Engineer: The target is the Holliday junction resolvase from Saprospira.

Target sequence: MRKILIAVIGKPASVQSNGKRRERWKGEIRKEAKKILAKRKDLPSEKEMELSISYYYHRETDLDTDNIIKPIQDALNGAVYLDDKQVKKVSAHGRNIYDIQDIRGAKAYLIRCFQEAFRQEKDFISITIEAYELQTRLS

Starting nanobody sequence: EVQLVESGGGLVQTGDSLRLSCAASGSILDDDLMAWFRQAPGKQRELVARVVGDGDTVYADFAKVRFTISRDTAKQTVYLQMSSLRPEDTAVYYCAVWSDSGLYWGQGTQVTVSS

Computed backbone of the complex, before any changes:
């Protein structure tokens, strides 16, 4: 399965955000996922998935990285996969946008989002979805 | 909220045609994605066809030649024209809508193709 990359400008909602804030944020993710779904005949996928989230912030943030996972995971249900149980690995990390010094090798789409967010002094999120590889080593 | 109602299923013979309809209630945007899925007994639900906007369509390989998806935006309705039906097309056919507010499914309509 080809890797999926979604980038959204803005501060993510957390599980502790009010319901209206969470649904608006999920809607932003769904808008981007819908564009991908329109072009891909292999989605939604039945495969097991790995979800990787990068939150790029401009200022010190009190958002816990684990609290931003569930709204994003819920928003992808039905577009990328049919059941949250397909997600076998989830990672999330926060990165200060001013610590980014090298963009070589990044996809053009991600670079455009980074530059736009930097110019507007806004946060952004990147979301990568890919097939989960069977893990046979105890670790 | 979006509610979906499928119709047009039934029992037919190999080689017959059927037209499925799915009417949506509530707000659907022109760029929302509408689709047909099917699920045969003991199998996973699979995409049949989908359409977004003014007719940007995707078909599963088994459907490309024999099935046509279409959309009437004014009626908020999506259709699946099925031709040259085969016993392996026997399944429950589900309508789906992807919108900014979420994923919505219909109740399904049974299509049974006898040999």
């Amino acid at each position: 399965m080809r890797k999926i990359l979604i980038a959204v400008i803005g501060k993510p909602a957390s599980v502790q955000s009010n319901g209206k804030r969470r649904e608006r944020w999920k809607g932003e993710i769904r808008k981007e996922a819908k564009k991908i779904l329109a072009k891909r005949k292999d989605l939604p996928s039945e495969k097991e998935m790995e979800l990787s989230i990068s939150y790029y912030y401009h200022r010190e943030t009190d958002l816990d990285t684990d609290n931003i996972i569930k709204p994003i995971q819920d928003a992808l249900n039905g577009a990328v996969y049919l059941d949250d149980k397909q997600v076998k690995k989830v990672s999330a990390h926060g990165r200060n946008i001013y610590d980014i010094q090298d963009i070589r090798g990044a996809k053009a789409y991600l670079i455009r989002c980074f530059q736009e967010a930097f110019r507007q002094e806004k946060d952004f999120i990147s979301i990568t979805i890919e097939a989960y590889e069977l893990q046979t080593r105890l670790s | 909220e979006v509610q979906l109602v499928e119709s047009g299923g039934g029992l037919v013979q190999t080689g017959d045609s059927l037209r499925l309809s799915c009417a949506a209630s509530g707000s659907i945007l022109d760029d929302d994605l509408m689709a047909w899925f099917r699920q045969a007994p003991g199998k996973q639900r699979e995409l049949v066809a989908r359409v977004v906007g003014d007719g940007d369509t995707v078909y599963a390989d088994f459907a490309k030649v024999r099935f046509t998806i279409s959309r009437d935006t004014a009626k908020q309705t999506v259709y699946l024209q099925m031709s040259s039906l085969r016993p392996e097309d026997t399944a429950v056919y589900y309508c789906a809508v992807w919108s900014d507010s979420g994923l919505y499914w219909g109740q399904g309509t049974q299509v049974t193709v006898s040999s």

Analyst: Every structure and outcome discussed here is a computational prediction, not a measurement.

Engineer: Numbering sequentially along each chain, the first mutant is R50A, in the binder's CDR2. What does the arginine touch, and how does alanine compare?

Analyst: The starting design has no reliable placement on the target, so R50 has no known partner. The mutation is computed to be unfavorable. The mutant's placement is also uncertain. Alanine gives up a long, charged hydrogen-bond donor, but no specific lost contact can be named.

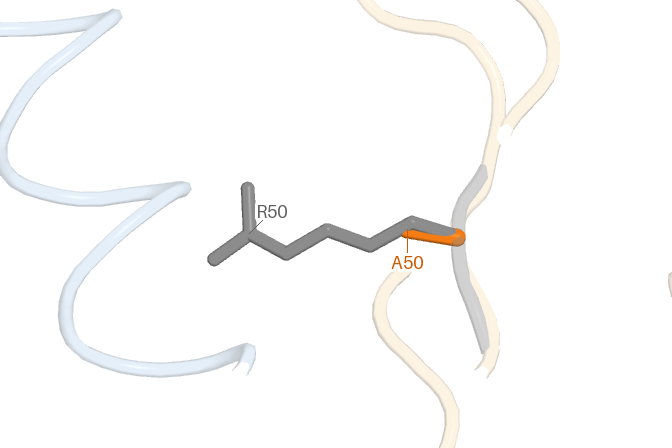
R50A, with the old binder laid onto the new pose and no target residue near enough to draw; close-ups show the old side chain in gray, the new one in orange and target residues in blue. These views use one predicted model apiece and draw its polar contacts as dashes; the text follows the consensus of the predictions, so the two can differ.

Engineer: What about W98L, in CDR3 of the starting design?

Analyst: The tryptophan's contacts are likewise unknown. Leucine is computed to be unfavorable, and the binding position remains unresolved. Both residues are hydrophobic, so the broad, flat ring may offer something that a branched side chain cannot, though that is an inference from chemistry alone.

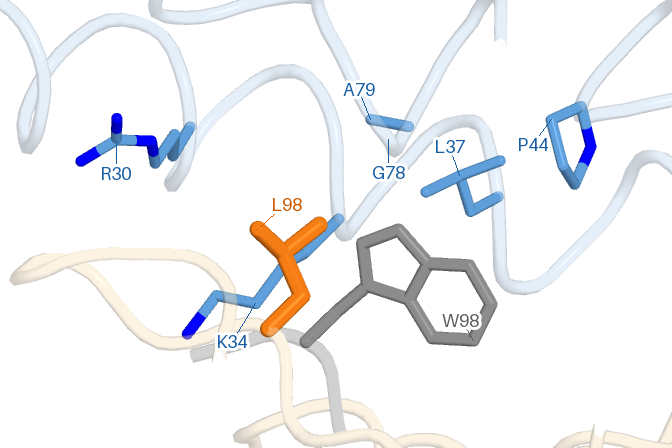
W98L, shown with target residues R30, K34, L37, P44, G78 and A79.

Engineer: D31E lengthens an acidic side chain in CDR1. Does that matter?

Analyst: D31 has no established partner in the starting model, and the change is computed to be about neutral. There is still no dependable pose. Keeping the negative charge while adding a methylene may simply alter too little. The starting sequence remains the working design.

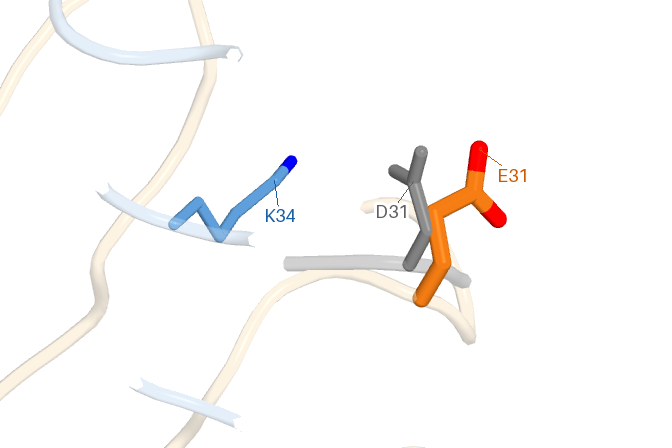
D31E, shown with target residue K34.

Engineer: Back at binder position 98, how does W98S fare?

Analyst: It replaces the same tryptophan, with its undefined contacts, by a small polar residue. The result is computed to be unfavorable, again without a settled pose. Leucine and serine differ greatly, yet both lack an aromatic ring, which suggests that the ring is what is missed.

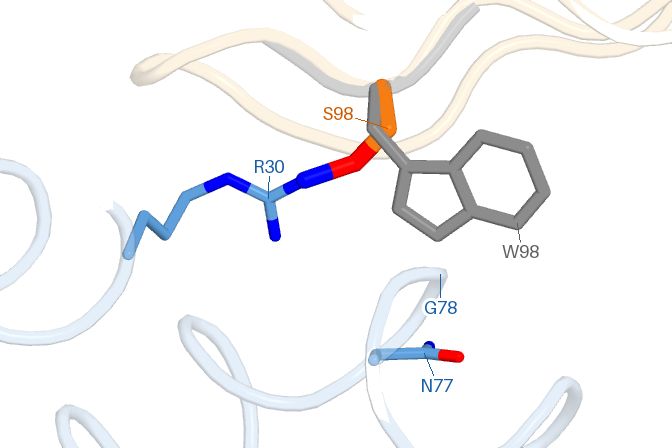
W98S, with the old binder laid onto the new pose, shown with target residues R30, N77 and G78.

Engineer: What happens with R50Y/D100K/L103I, one mutation in CDR2 and two in CDR3?

Analyst: None of the three original residues can be assigned a contact. Together the mutations are computed to be unfavorable, and the model still cannot place the binder reliably. The mutant removes one positive charge, reverses a negative one and reshapes a hydrophobic side chain, and those effects cannot be separated.

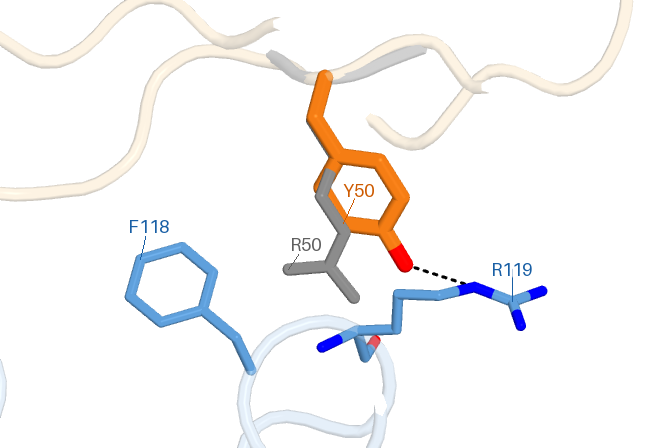
R50Y, with the old binder laid onto the new pose, shown with target residues F118 and R119.

Engineer: And D56Q/W98V/S101A?

Analyst: These alter an aspartate in CDR2 and the tryptophan and a serine in CDR3, all without known partners. This combination is computed to be unfavorable and yields no trustworthy interface. Losing the ring at 98 would fit the earlier single mutants, but either of the other mutations could contribute.

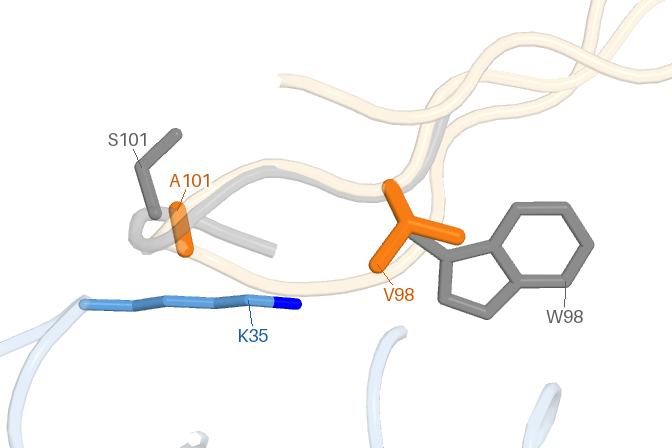
W98V and S101A, with the old binder laid onto the new pose, shown with target residue K35.

Engineer: R50E reverses a charge in CDR2. What does the prediction say?

Analyst: With the arginine's partners still undefined, the reversal is computed to be unfavorable. The glutamate mutant has no convincing pose either. Since neutral alanine also loses ground, repulsion alone is an unlikely explanation. Arginine's reach, positive charge or hydrogen-bond donors may be useful here.

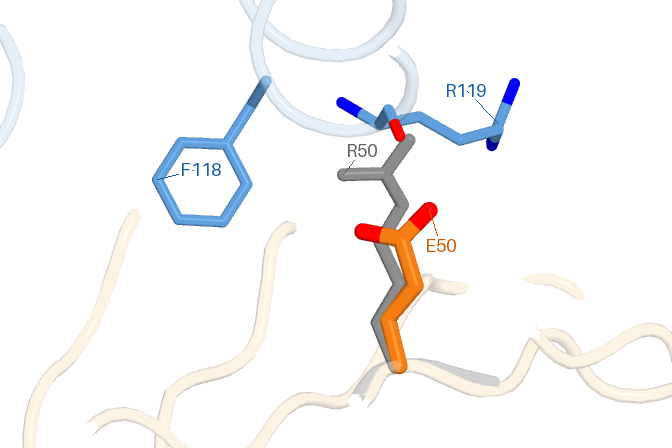
R50E, with the old binder laid onto the new pose, shown with target residues F118 and R119.

Engineer: How does L33N, in CDR1, compare with the working design?

Analyst: I cannot say what L33 touches in the starting model. Asparagine there is computed to be unfavorable, and the docking stays uncertain. It is close to leucine in size but polar, so this position may prefer a hydrocarbon side chain.

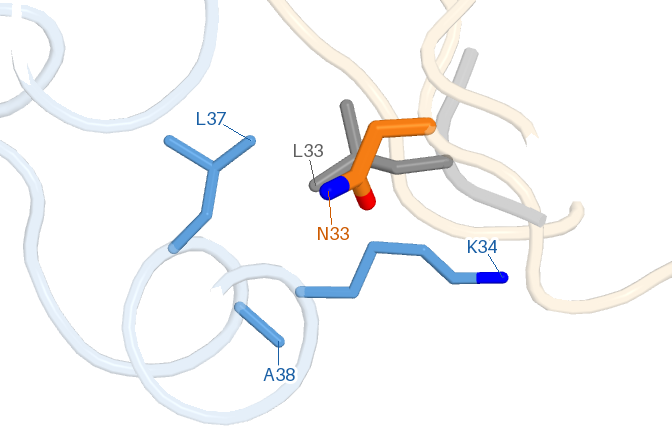
L33N, shown with target residues K34, L37 and A38.

Engineer: What about Y59R, which trades an aromatic residue for a charged one in CDR2?

Analyst: The tyrosine has no identifiable target contact. The swap is computed to make essentially no difference and leaves the pose undetermined. Tolerating such a change suggests that the position matters little at this stage. The working design keeps its tyrosine.

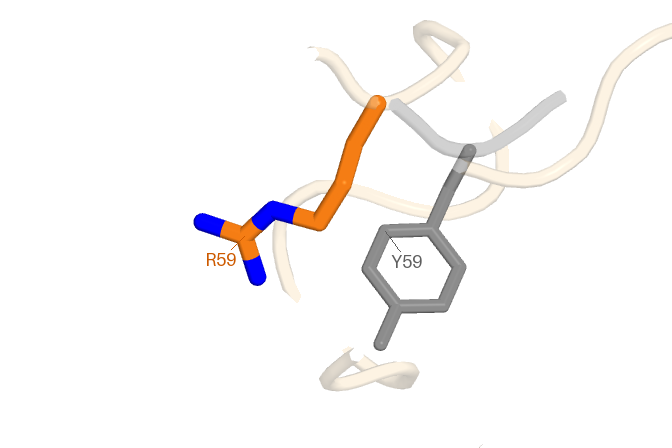
Y59R, with no target residue near enough to draw.

Engineer: Next is D30S/D31S/W98L. What comes of it?

Analyst: It replaces two CDR1 aspartates and the CDR3 tryptophan, none with a resolved contact. The set is computed to be unfavorable, with no reliable placement afterward. W98L is already a setback alone, so we learn only that the two serines do not rescue it.

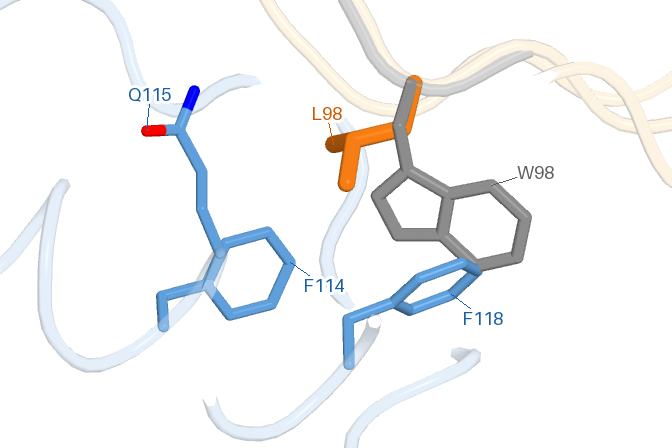
W98L, with the old binder laid onto the new pose, shown with target residues F114, Q115 and F118.

Engineer: L33I swaps the CDR1 leucine for its isomer. How does that turn out?

Analyst: The leucine's contacts are unknown, as before. Isoleucine is computed to be favorable, and this mutant becomes the working design. A credible pose now appears, with I33 resting against target K34, L37 and A38 on a helix.

Those residues offer a largely nonpolar patch, counting the lysine's hydrocarbon stem, which would also explain the poor result with asparagine. Isoleucine branches closer to the backbone than leucine and may fit the patch better, although there is no reliable leucine pose for comparison.

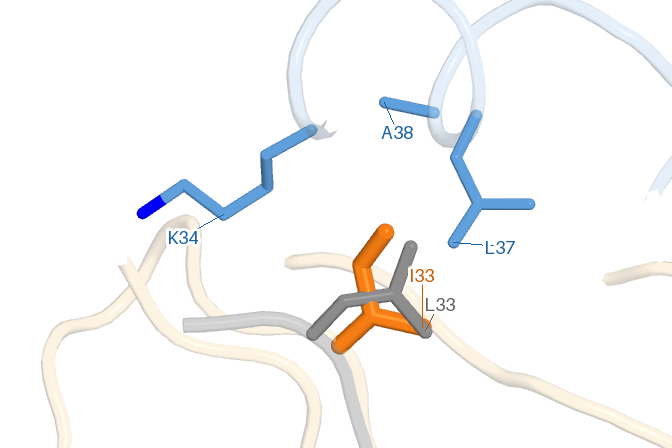
L33I, shown with target residues K34, L37 and A38.

Engineer: On top of L33I, what does D56N/V58A/L103F do?

Analyst: In CDR2, D56 has no consistent contact and V58 leans on target K41. In CDR3, L103 touches target G78. The triple mutant is computed to be strongly favorable, and all three mutations enter the working design.

F103 now reaches target R30, L37, L76, G78 and A79, while N56 still has no regular partner and A58 only grazes K41. In the framework, binder F37 trades target L82 for L43, binder Q44 meets target E46, and the backbone of binder R45 hydrogen-bonds to that glutamate. A close approach between binder E46 and target E46 disappears, as does the hydrogen bond from binder R50 to the target L37 backbone.

The phenyl ring spanning helix and loop is a plausible source of the gain, as is relief of the charge repulsion, but no mutant isolates any of the three mutations.

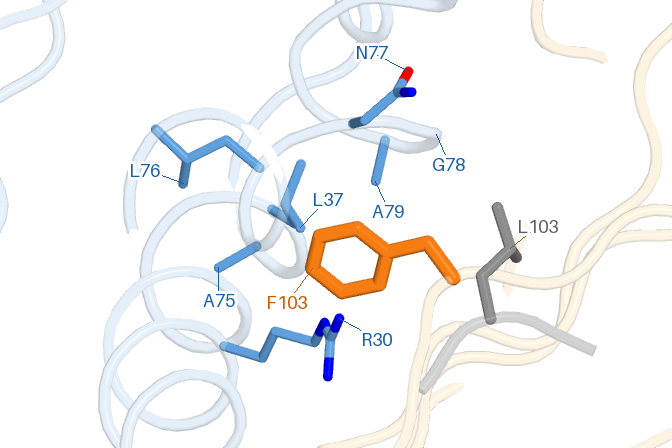
L103F, shown with target residues R30, L37, A75, L76, N77, G78 and A79.

Engineer: S99R/G102D/F103S puts three mutations into CDR3. What is the effect?

Analyst: Binder S99 only brushes target R30 and K34, and G102 brushes R30. F103 lies against target R30, L37, L76, G78 and A79. The combination is computed to be highly unfavorable.

The binder adopts another pose, and none of the new residues holds a consistent contact. Losing the phenyl ring probably costs packing, but arginine beside a basic surface or the loss of a flexible glycine could also disrupt the loop. The working design is unchanged.

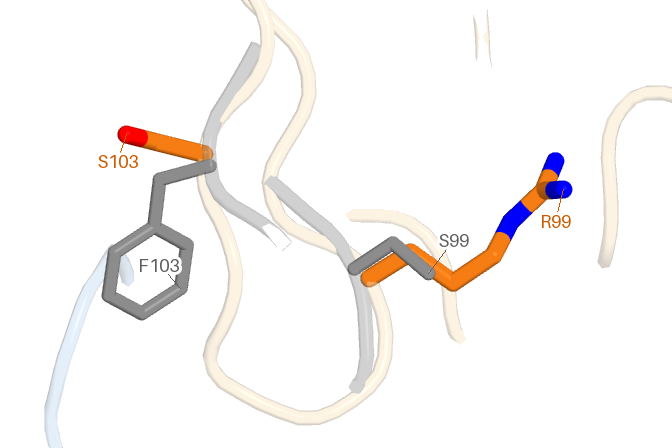
F103S and S99R, with the old binder laid onto the new pose and no target residue near enough to draw.

Engineer: What about W98Y in the working design?

Analyst: Here the tryptophan sits against target L37, P44 and A79. Tyrosine is computed to be favorable and is carried forward. The pose shifts, and Y98 nestles among target R30, A33, K34, G78 and A79, with a hydrogen bond to the A75 backbone.

Tyrosine keeps the aromatic ring that leucine and serine lack, and its hydroxyl can reach a polar backbone group, which probably explains the preference. Elsewhere, binder R50 regains its bond to the target L37 backbone and binder F37 returns from L43 to L82. I33 loses target A38, binder Q44 loses target E46, and the two E46 residues come close again, so the predicted gain survives some apparent costs.

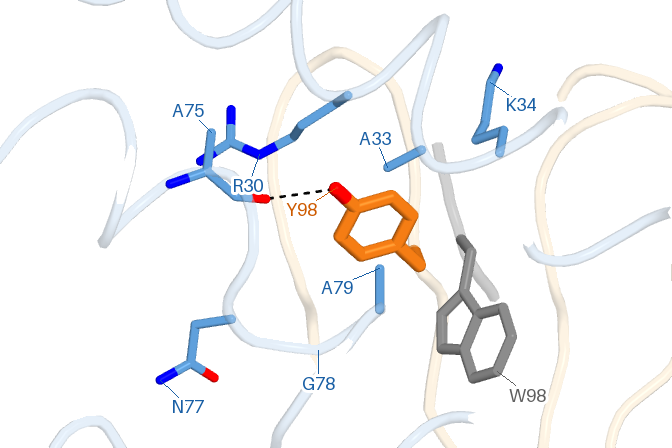
W98Y, shown with target residues R30, A33, K34, A75, N77, G78 and A79.

Engineer: D100Y puts a tyrosine two positions further along CDR3. How does it fare?

Analyst: Binder D100 forms a salt bridge with target K34, lies against K31 and makes a backbone hydrogen bond to R30. Replacing it is computed to be very unfavorable. Y100 keeps the bond to R30 and touches target G27, but both lysine contacts are gone. This basic stretch of helix appears to suit a compact acid much better than a bulky neutral ring.

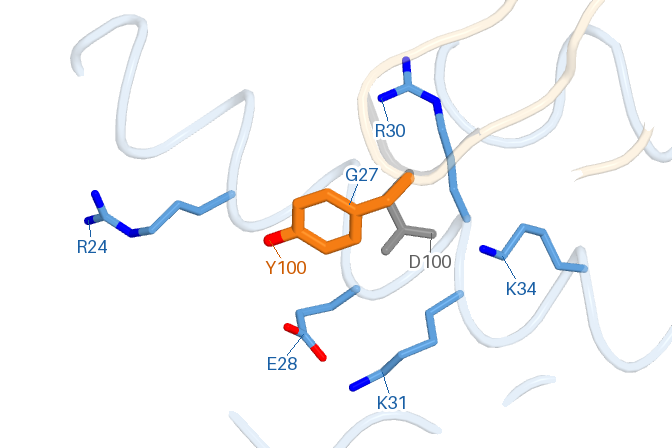
D100Y, shown with target residues R24, G27, E28, R30, K31 and K34.

Engineer: And S99G, next door?

Analyst: The serine makes only glancing contact with target R30 and K34. Removing its side chain is computed to be roughly neutral. Glycine skims the same two residues, suggesting that the hydroxyl contributes little. The working design retains S99.

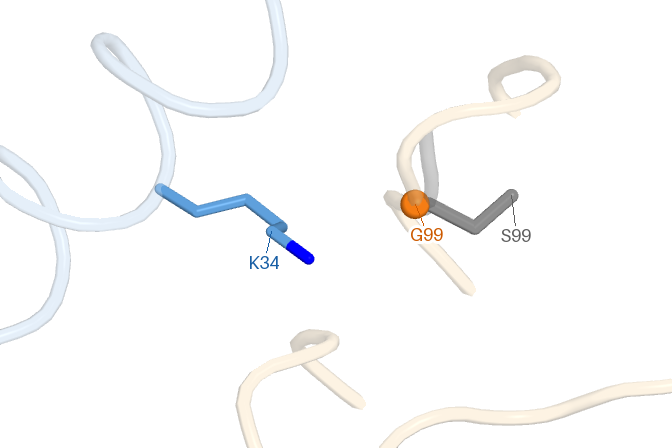
S99G, shown with target residue K34.

Engineer: How about D100T, a small polar replacement?

Analyst: The aspartate again starts with its K34 salt bridge, K31 contact and backbone bond to R30. Threonine is computed to be unfavorable, though less severely than tyrosine. It preserves the contacts with target R30 and K31 but loses the salt bridge. Both replacements therefore point to the negative charge as important, and tyrosine may pay extra for its bulk and for losing K31.

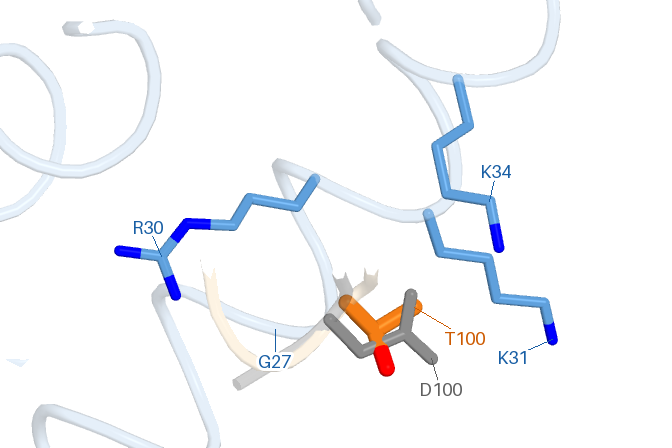
D100T, shown with target residues G27, R30, K31 and K34.

Engineer: Which design is best overall?

Analyst: It is L33I/D56N/V58A/W98Y/L103F, which has a confidently modelled interface and is computed to be far more favorable than the start.

Final sequence: EVQLVESGGGLVQTGDSLRLSCAASGSILDDDIMAWFRQAPGKQRELVARVVGDGNTAYADFAKVRFTISRDTAKQTVYLQMSSLRPEDTAVYYCAVYSDSGFYWGQGTQVTVSS

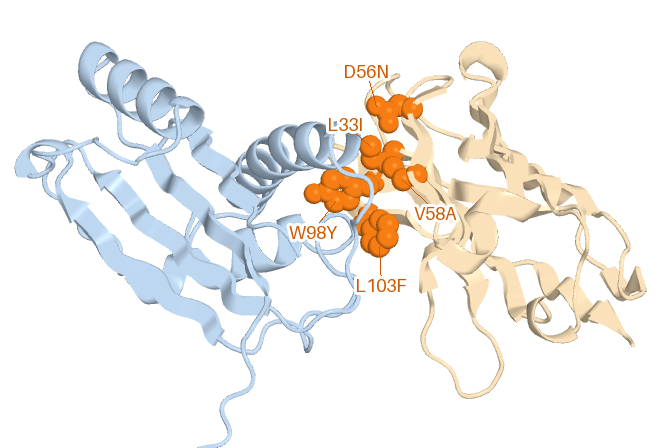
The whole final complex, with the target in pale blue, the binder in pale orange and side chains that differ from the start as orange spheres.

Engineer: So what does this target want from a binder?

Analyst: The predictions favor acids facing its basic helix, with nonpolar packing alongside. Binder D31, D32 and D100 all form salt bridges with target K34, and D100 has the clearest support from single mutations. Position 98 favors tyrosine, lodged between that helix and the G78–A79 loop and bonded to the A75 backbone. Position 33 favors isoleucine against target L37. Phenylalanine at 103, finally touching target G78 and L82, looks useful, though it is never tested alone.

In CDR2, the models favor keeping R50, which hydrogen-bonds to the backbone of target L37, R40 and L43. Binder N56 bonds to the target A38 backbone, T57 and A58 meet target K41, and framework F37 covers target P44 and L82. Positions 59 and 99 tolerate the single changes tried, and the proximity of the two E46 residues remains a possible liability.

The predictions argue against removing the ring at 98, neutralizing D100, putting a polar residue such as asparagine at 33, and truncating R50 or reversing its charge.